Biochemist: The target is 50S ribosomal protein L18 from the Microgenomates group, with this sequence: MERLRLVARKSNKYIYAQLVDLTGKTLSGVKARDGESAGTAIAKKAREANIKQVAFDRGSYKYHGQIKKLAEAARKGGLDF

The starting minibinder is: WERHARALIRLLMNMPGISPEVKRKIDFAIELFRKARSDPRRSEQYRLALRVTMADIIDQEAEEATSPEQTRAVAEARAGLKAVNSQ

Structure prediction before any mutation:
């Protein structure tokens, strides 16, 4: 599968979403105060490059809270994962 | 794809007032373009990365644009990206 990765991470203040290639290089990214904003923004960047399919990478975070909001917003924005 | 991607890269290289960070991203886009041409097995992977990289460059220039010349260059680059994406 030749999909880019949608990498979701968080810190104390911010939520991060990145599009990462197969070698681990970050190609594009956003920083936002909440998951919904981050997911919406990264989906917009993906649409601008006509990227539809990604592999979601939550890392060690549970799929809930801000990470879940990010994933759901990214899906609403057109990303398939 | 190649013709449109080459044209867009040239347009990005000639945008007015590009920062050193944007220059580095353009150099990376050139590398991806060359790899996409020379490696048929991984060409689609490099083309995906190239499209994302070029979109990111254009977004950054759009945020930094302050003159009518810069704004017009960004609009031309966005049109070029749409052409690349339709391939």
């Amino acid at each position: 599968m030749e999909r880019l990765r949608l990498v979701a991470r968080k810190s104390n203040k911010y939520i991060y979403a990145q599009l990462v290639d197969l070698t681990g290089k970050t190609l594009s990214g956003v920083k936002a105060r909440d998951g919904e904003s981050a997911g919406t923004a990264i989906a917009k960047k993906a649409r601008e490059a006509n990227i539809k399919q990604v592999a979601f990478d939550r890392g060690s975070y549970k799929y809930h809270g801000q990470i879940k909001k990010l994933a759901e917003a990214a899906r609403k924005g057109g990303l398939d994962f | 794809w190649e013709r449109h991607a080459r044209a867009l890269i040239r347009l990005l290289m000639n945008m007015p007032g590009i920062s050193p960070e944007v220059k580095r991203k353009i150099d990376f886009a050139i590398e991806l373009f060359r790899k996409a041409r020379s490696d048929p097995r991984r060409s689609e992977q490099y083309r995906l990365a190239l499209r994302v990289t070029m979109a990111d460059i254009i977004d950054q220039e759009a945020e930094e644009a302050t003159s009518p010349e810069q704004t017009r260059a960004v609009a031309e680059a966005r049109a070029g990206l749409k052409a690349v994406n339709s391939q």

Structural biologist: All the structures and outcomes here are model-based predictions, and none has been tested by experiment.

Biochemist: The first trial puts alanine in place of the binder's Arg24 and methionine in place of its Leu81. What do the original residues touch?

Structural biologist: Arg24, in helix 2, has no lasting contact with the target, while Leu81, in helix 4, grazes the target's Glu48. The variant is a much better predicted binder and becomes the parent, the design that new replacements are made in and compared with. Ala24 makes no consistent contact either, and Met81 brushes the target's Glu48 and Ala49. So small a shift does not explain the gain, and neither replacement can be credited alone.

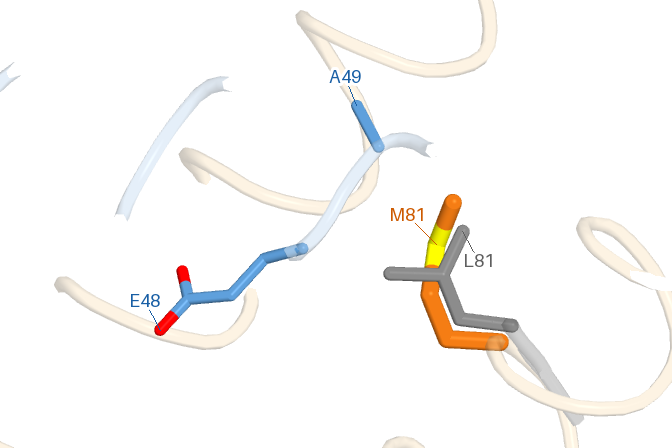
Methionine in place of Leu81 near the target's Glu48 and Ala49, with the old side chain gray, the new one orange and target residues blue. Each close-up shows one of several predicted models, with close polar atoms joined by dashes; some don't hold up in repeat predictions, and the text doesn't count them.

Biochemist: What about lysine in place of the binder's Arg51?

Structural biologist: From helix 3, Arg51 hydrogen-bonds to the backbone of the target's Ala49 and Asn50 and rests against that alanine. Lysine gives a poorer predicted binder. It keeps the contacts with Ala49 but loses the bond to Asn50. The charge is unchanged, so what probably matters is arginine's broad guanidinium group, which can bridge neighboring backbone carbonyls.

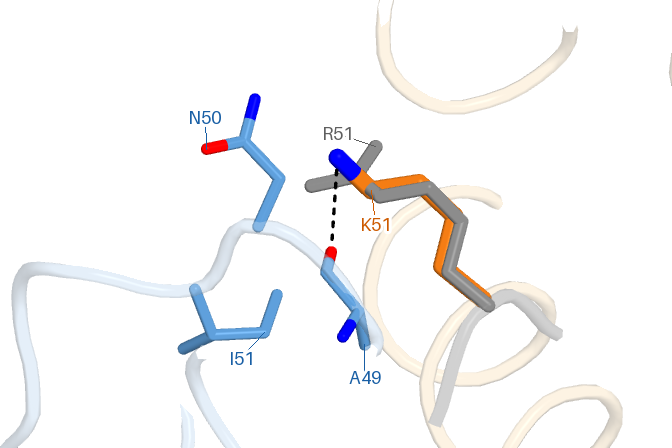
Lysine in place of Arg51, with the target's Ala49, Asn50 and Ile51.

Biochemist: And phenylalanine in place of Arg51?

Structural biologist: Exchanging that same backbone-binding arginine for a ring is predicted to be severely damaging. No reliable binding arrangement emerges, so I cannot describe new contacts. Phenylalanine offers bulk but no side-chain hydrogen-bond donor, which is the likely problem.

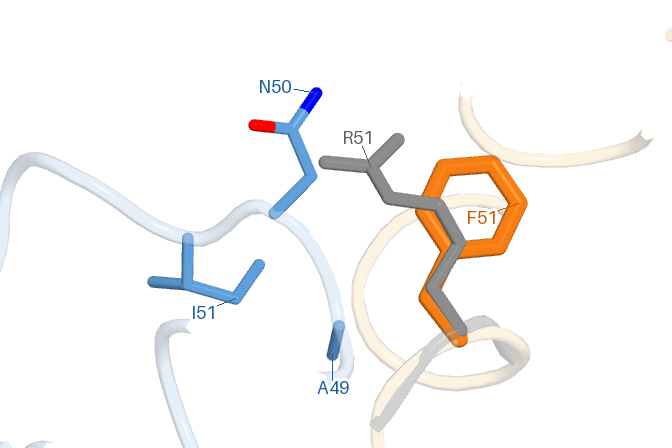
Phenylalanine in place of Arg51, overlaid on the parent's pose beside the target's Ala49, Asn50 and Ile51.

Biochemist: How does alanine in place of Arg51 fare?

Structural biologist: It removes nearly all of the side chain that reaches the target's Ala49 and Asn50. The result is a far poorer predicted binder, again without a trustworthy placement. Since a small residue fares as badly as a large ring, missing hydrogen bonds seem a better explanation than crowding.

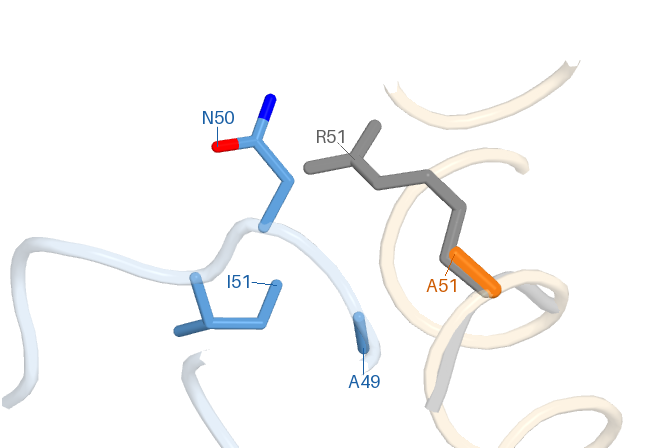
Alanine in place of Arg51, overlaid on the parent's pose beside the target's Ala49, Asn50 and Ile51.

Biochemist: Suppose the binder has glutamate in place of both Arg51 and Asp56.

Structural biologist: Asp56, also in helix 3, lies against the target's Ser28 and hydrogen-bonds to it, while Arg51 holds the backbone nearby. The pair is predicted to be highly damaging, and the complex is too uncertain to read. A carboxylate should suit backbone carbonyls poorly. Losing Arg51 could account for everything, so the effect of lengthening Asp56 remains unknown.

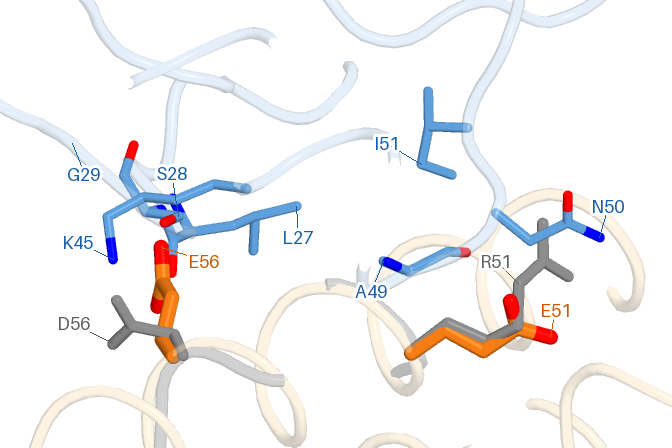
Glutamate in place of Arg51 and Asp56, overlaid on the parent's pose near the target's Ser28, Lys45, Ala49 and Asn50.

Biochemist: What happens with lysine in place of the binder's Gln45?

Structural biologist: This helix 3 glutamine leans on the target's Leu22. The lysine variant is a much poorer predicted binder. Lys45 touches the target's Glu2 and Leu22, without forming a salt bridge to the glutamate. An unpaired charge beside a leucine may be costly, but the contacts do not account for so large a drop.

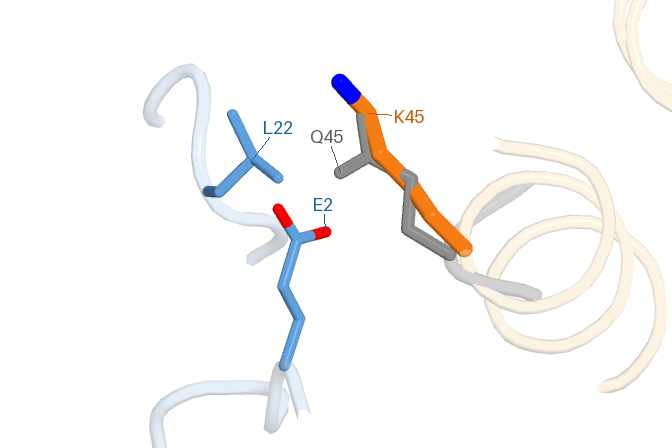
Lysine in place of Gln45, with the target's Glu2 and Leu22.

Biochemist: Next is tyrosine in place of the binder's Val52.

Structural biologist: Val52 projects from helix 3 into a hydrophobic patch formed by the target's Leu19, Leu27, Ala49 and Ile51. Tyrosine is predicted to be very damaging, and the binder finds no dependable position. Presumably the site fits a compact side chain and cannot accommodate a long ring with a polar tip.

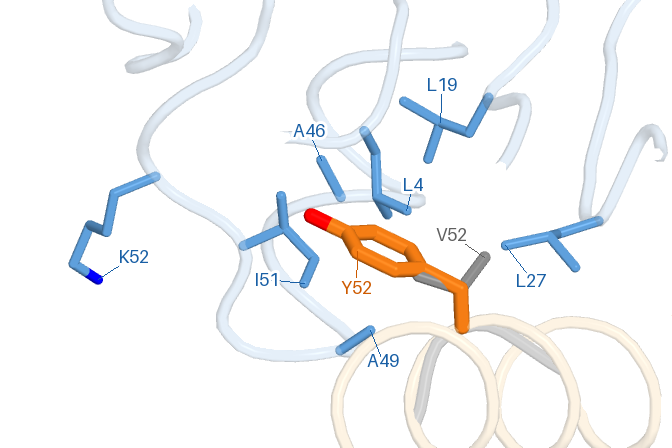
Tyrosine in place of Val52, overlaid on the parent's pose among the target's Leu4, Leu19, Leu27, Ala49 and Ile51.

Biochemist: What does methionine in place of the binder's Phe28 do?

Structural biologist: The phenylalanine, in helix 2, lies against the target's Lys25 and Leu27. With methionine, the design is a poorer predicted binder. Contact with Lys25 survives, but contact with Leu27 goes. A flat ring probably covers both side chains better than a thin, flexible chain can.

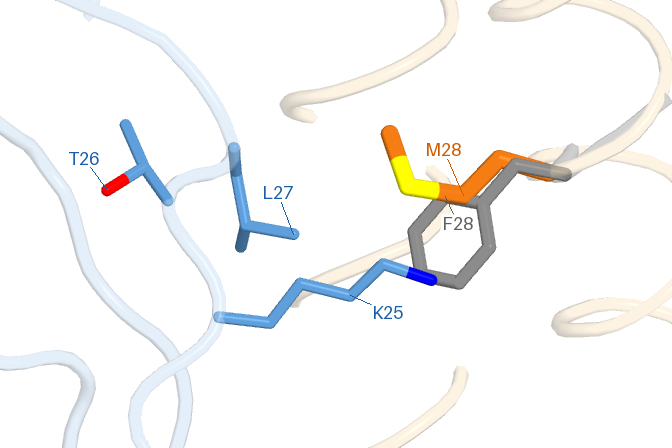
Methionine in place of Phe28, with the target's Lys25, Thr26 and Leu27.

Biochemist: And asparagine in place of Phe28, together with valine in place of the binder's Asn85?

Structural biologist: Phe28 covers the target's Lys25 and Leu27. Asn85, in helix 4, hydrogen-bonds to the target's Glu48 backbone, touches Ala49 and Asn50, and bonds to Asn50 through its own backbone. This combination is predicted to be damaging. Asn28 gains a hydrogen bond to Lys25 but leaves Leu27, while Val85 loses the bond to Glu48 and keeps the rest. Either loss could be responsible.

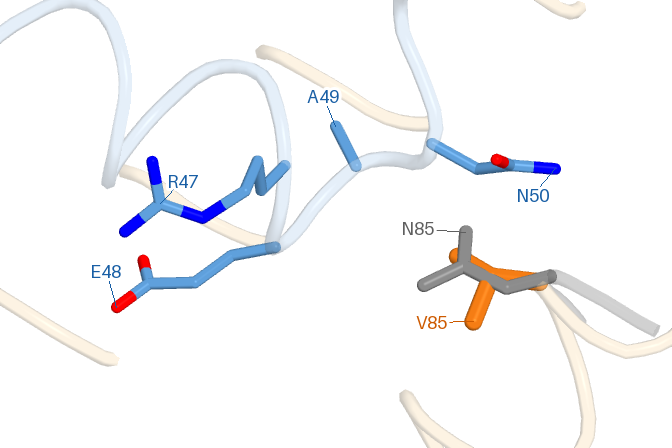
Valine in place of Asn85, with the target's Glu48, Ala49 and Asn50.

Biochemist: How about leucine in place of the binder's Ala55?

Structural biologist: Ala55 sits in helix 3 against the target's Glu48 and Ala49. Leucine makes the design a poorer predicted binder. It additionally reaches the target's Lys45, and the binder's Met81 settles against Ala49, but the binder's Val52 loses touch with that alanine. Extra bulk may hold the helices slightly apart.

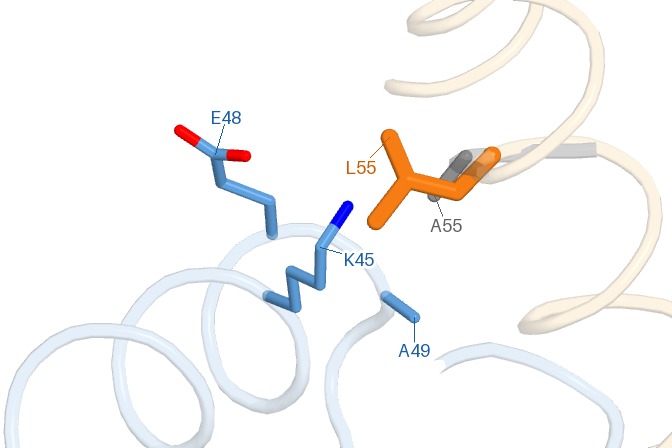
Leucine in place of Ala55, with the target's Lys45, Glu48 and Ala49.

Biochemist: What about tyrosine in place of Phe28?

Structural biologist: This is again the binder's ring over the target's Lys25 and Leu27. The replacement is predicted to be advantageous, and the variant becomes the parent. Tyr28 retains those contacts and adds a hydrogen bond to the target's Asp21. Its hydroxyl seems to gain a polar partner without sacrificing the ring's coverage.

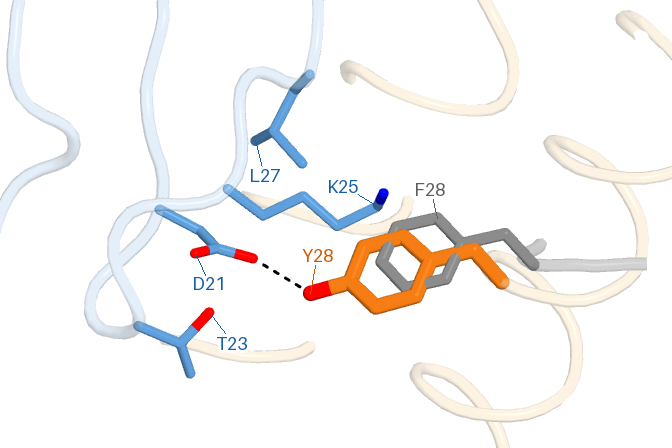
Tyrosine in place of Phe28, with the target's Asp21, Thr23, Lys25 and Leu27.

Biochemist: Then comes isoleucine in place of the binder's Thr53.

Structural biologist: Thr53, in helix 3, only skims the target's Leu27. The variant is a better predicted binder and takes over as the parent. Ile53 makes firm contact with that leucine. It keeps threonine's branched shape but is larger and wholly nonpolar, which likely suits this hydrophobic surface.

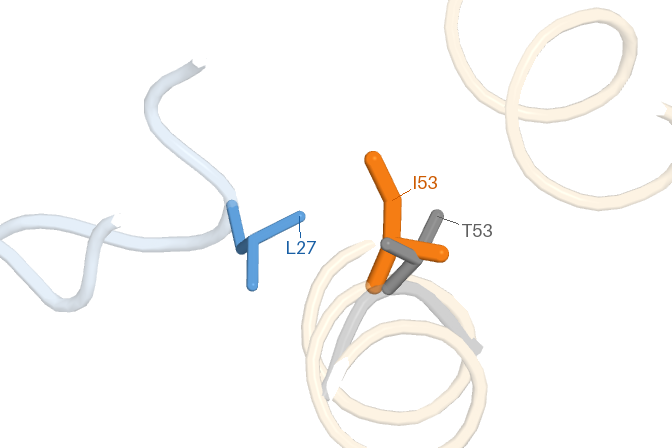
Isoleucine in place of Thr53, with the target's Leu27.

Biochemist: What follows from asparagine in place of the binder's Arg42 and arginine in place of its Glu44?

Structural biologist: Arg42 lies in a loop without a regular target partner, and Glu44, in helix 3, touches the target's Met1. The pair is predicted to be tolerated, with about the same outcome, so the parent stays. Asn42 also lacks a partner, while Arg44 hydrogen-bonds to the backbone of the target's Glu2. One peripheral contact may simply substitute for another.

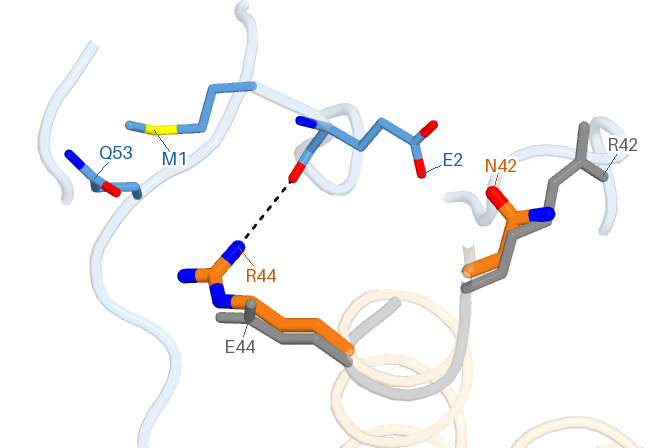
Arginine in place of Glu44 and asparagine in place of Arg42, with the target's Met1, Glu2 and Gln53.

Biochemist: Consider valine in place of the binder's Ala55, with isoleucine in place of its Asn85.

Structural biologist: Ala55 meets the target's Glu48 and Ala49, while Asn85 touches Ala49 and hydrogen-bonds to Glu48 and Asn50. Together the replacements yield a poorer predicted binder. Val55 keeps alanine's contacts, Ile85 touches Ala49 and Asn50 without the hydrogen bonds, and the binder's Val52 slips off Ala49. Both crowding and lost bonds are plausible causes, and this trial cannot separate them.

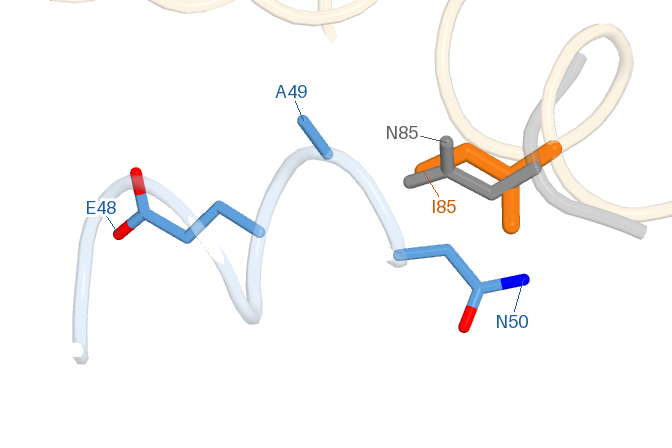
Isoleucine in place of Asn85, with the target's Glu48, Ala49 and Asn50.

Biochemist: What about asparagine in place of the binder's Tyr28?

Structural biologist: The tyrosine bonds to the target's Asp21 and covers Lys25 and Leu27. Asparagine is predicted to be strongly damaging. It touches and hydrogen-bonds to Lys25 but reaches neither Asp21 nor Leu27, and the binder's Ile53 loses Leu27 too. A new salt bridge from the binder's Asp56 to the target's Lys45 does not compensate. As with methionine, leaving Leu27 uncovered appears costly.

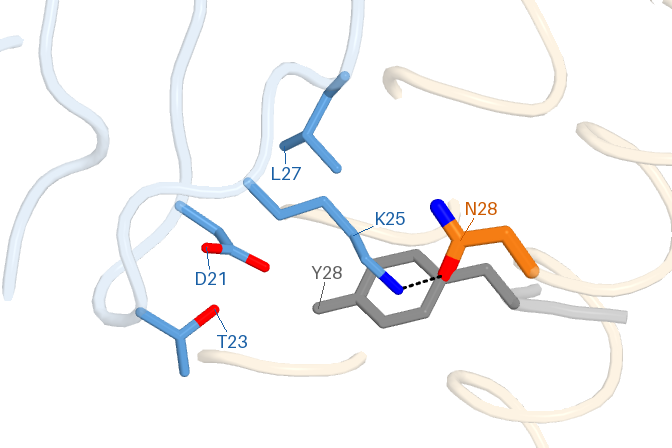
Asparagine in place of Tyr28, with the target's Asp21, Thr23, Lys25 and Leu27.

Biochemist: And tyrosine in place of the binder's Phe33?

Structural biologist: Phe33 is in helix 2 and has no persistent contact with the target. The replacement is predicted to be tolerated, changing little, and the parent is kept. Tyr33 does not engage the target either, so its hydroxyl presumably has nothing there to bond with.

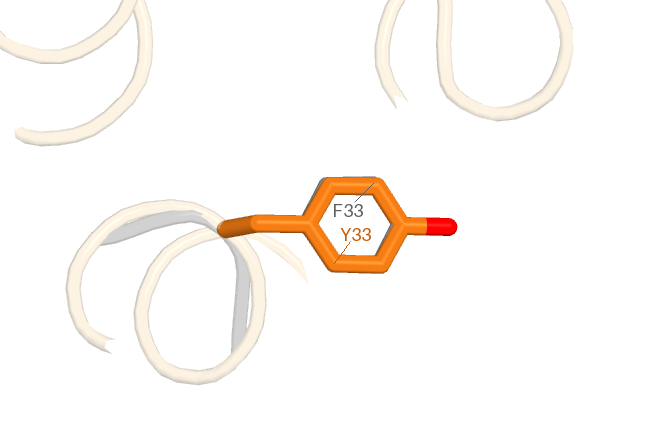
Tyrosine in place of Phe33, with no target residue close enough to draw.

Biochemist: What if the binder has lysine in place of Arg51 and alanine in place of Met81?

Structural biologist: In this parent both touch the target's Ala49, and Arg51 bonds to the backbone of Ala49 and Asn50. The variant is a far poorer predicted binder. Lys51 merely brushes the target, Ala81 loses contact, and the binder's Val52 and Ala55 come away from Ala49, with Ala55 also leaving Glu48. Lysine alone cost less, which suggests that Met81 supports this region, although that comparison used an earlier parent.

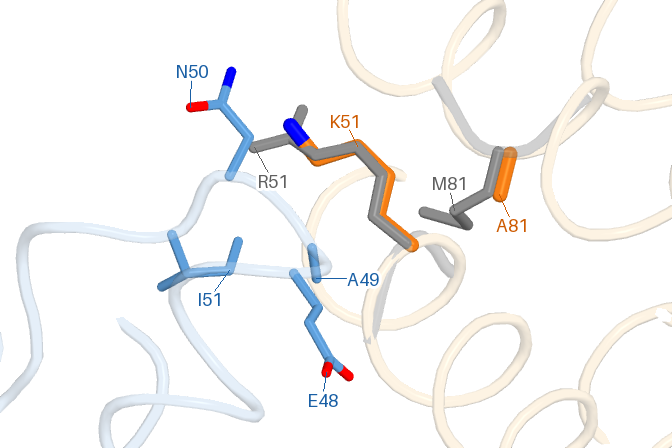
Lysine in place of Arg51 and alanine in place of Met81, with the target's Glu48, Ala49, Asn50 and Ile51.

Biochemist: How does the binder fare with asparagine in place of Arg42 and histidine in place of Glu61?

Structural biologist: Neither the loop arginine nor the helix 3 glutamate contacts the target consistently. The pair is predicted to be tolerated, with no clear difference, and the parent stands. The new residues also lack target partners, which probably explains the indifference.

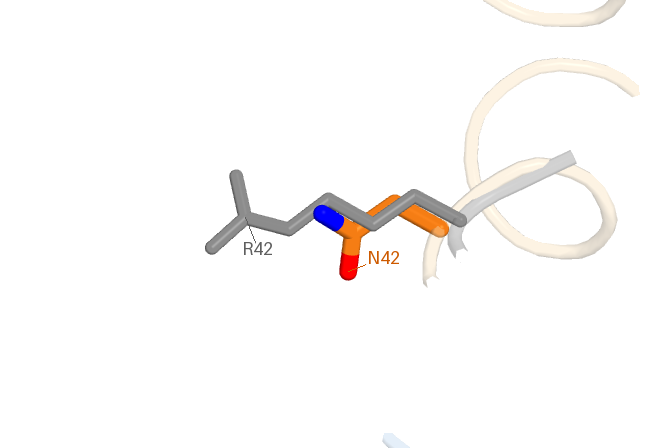
Asparagine in place of Arg42, with no target residue near enough to show.

Biochemist: Which design comes out best overall?

Structural biologist: The one carrying Ala24, Tyr28, Ile53 and Met81. It is a far better predicted binder than the starting design, and its interface is modelled with confidence. Its sequence is: WERHARALIRLLMNMPGISPEVKAKIDYAIELFRKARSDPRRSEQYRLALRVIMADIIDQEAEEATSPEQTRAVAEARAGMKAVNSQ

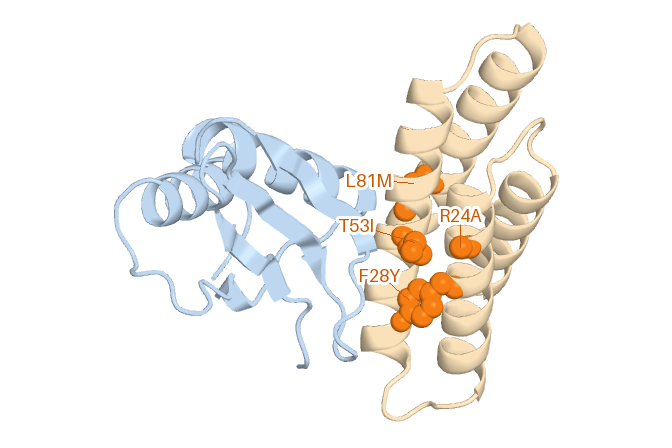
The final complex, with the target pale blue, the binder pale orange and the side chains that differ from the start as orange spheres.

Biochemist: So what does this target want from a binder?

Structural biologist: The predictions favor a close hydrophobic fit bordered by well-placed hydrogen bonds. At the center, they favor the binder's compact Val52 against the target's Leu4, Leu19, Leu27, Ala49 and Ile51. Ile53 adds cover for Leu27, as does Tyr28, whose hydroxyl reaches the target's Asp21.

Around the target's Glu48, Ala49 and Asn50, they favor arginine at binder position 51 for backbone hydrogen bonds and a small alanine at 55. Asn85 and Met81 look worth keeping, although neither was changed alone. Elsewhere, the binder's Gln45 meets the target's Glu2 and Leu22, its Asp56 bonds to Ser28, and its Asp59 forms a salt bridge with Lys45, though that last pairing was never probed.

The predictions argue against replacing the binder's Arg51, even with lysine, and against a bulky ring at 52, larger side chains at 55, lysine at 45, or loss of the ring at 28. The replacements tried at binder positions 33, 42, 44 and 61 offer little predicted gain or loss.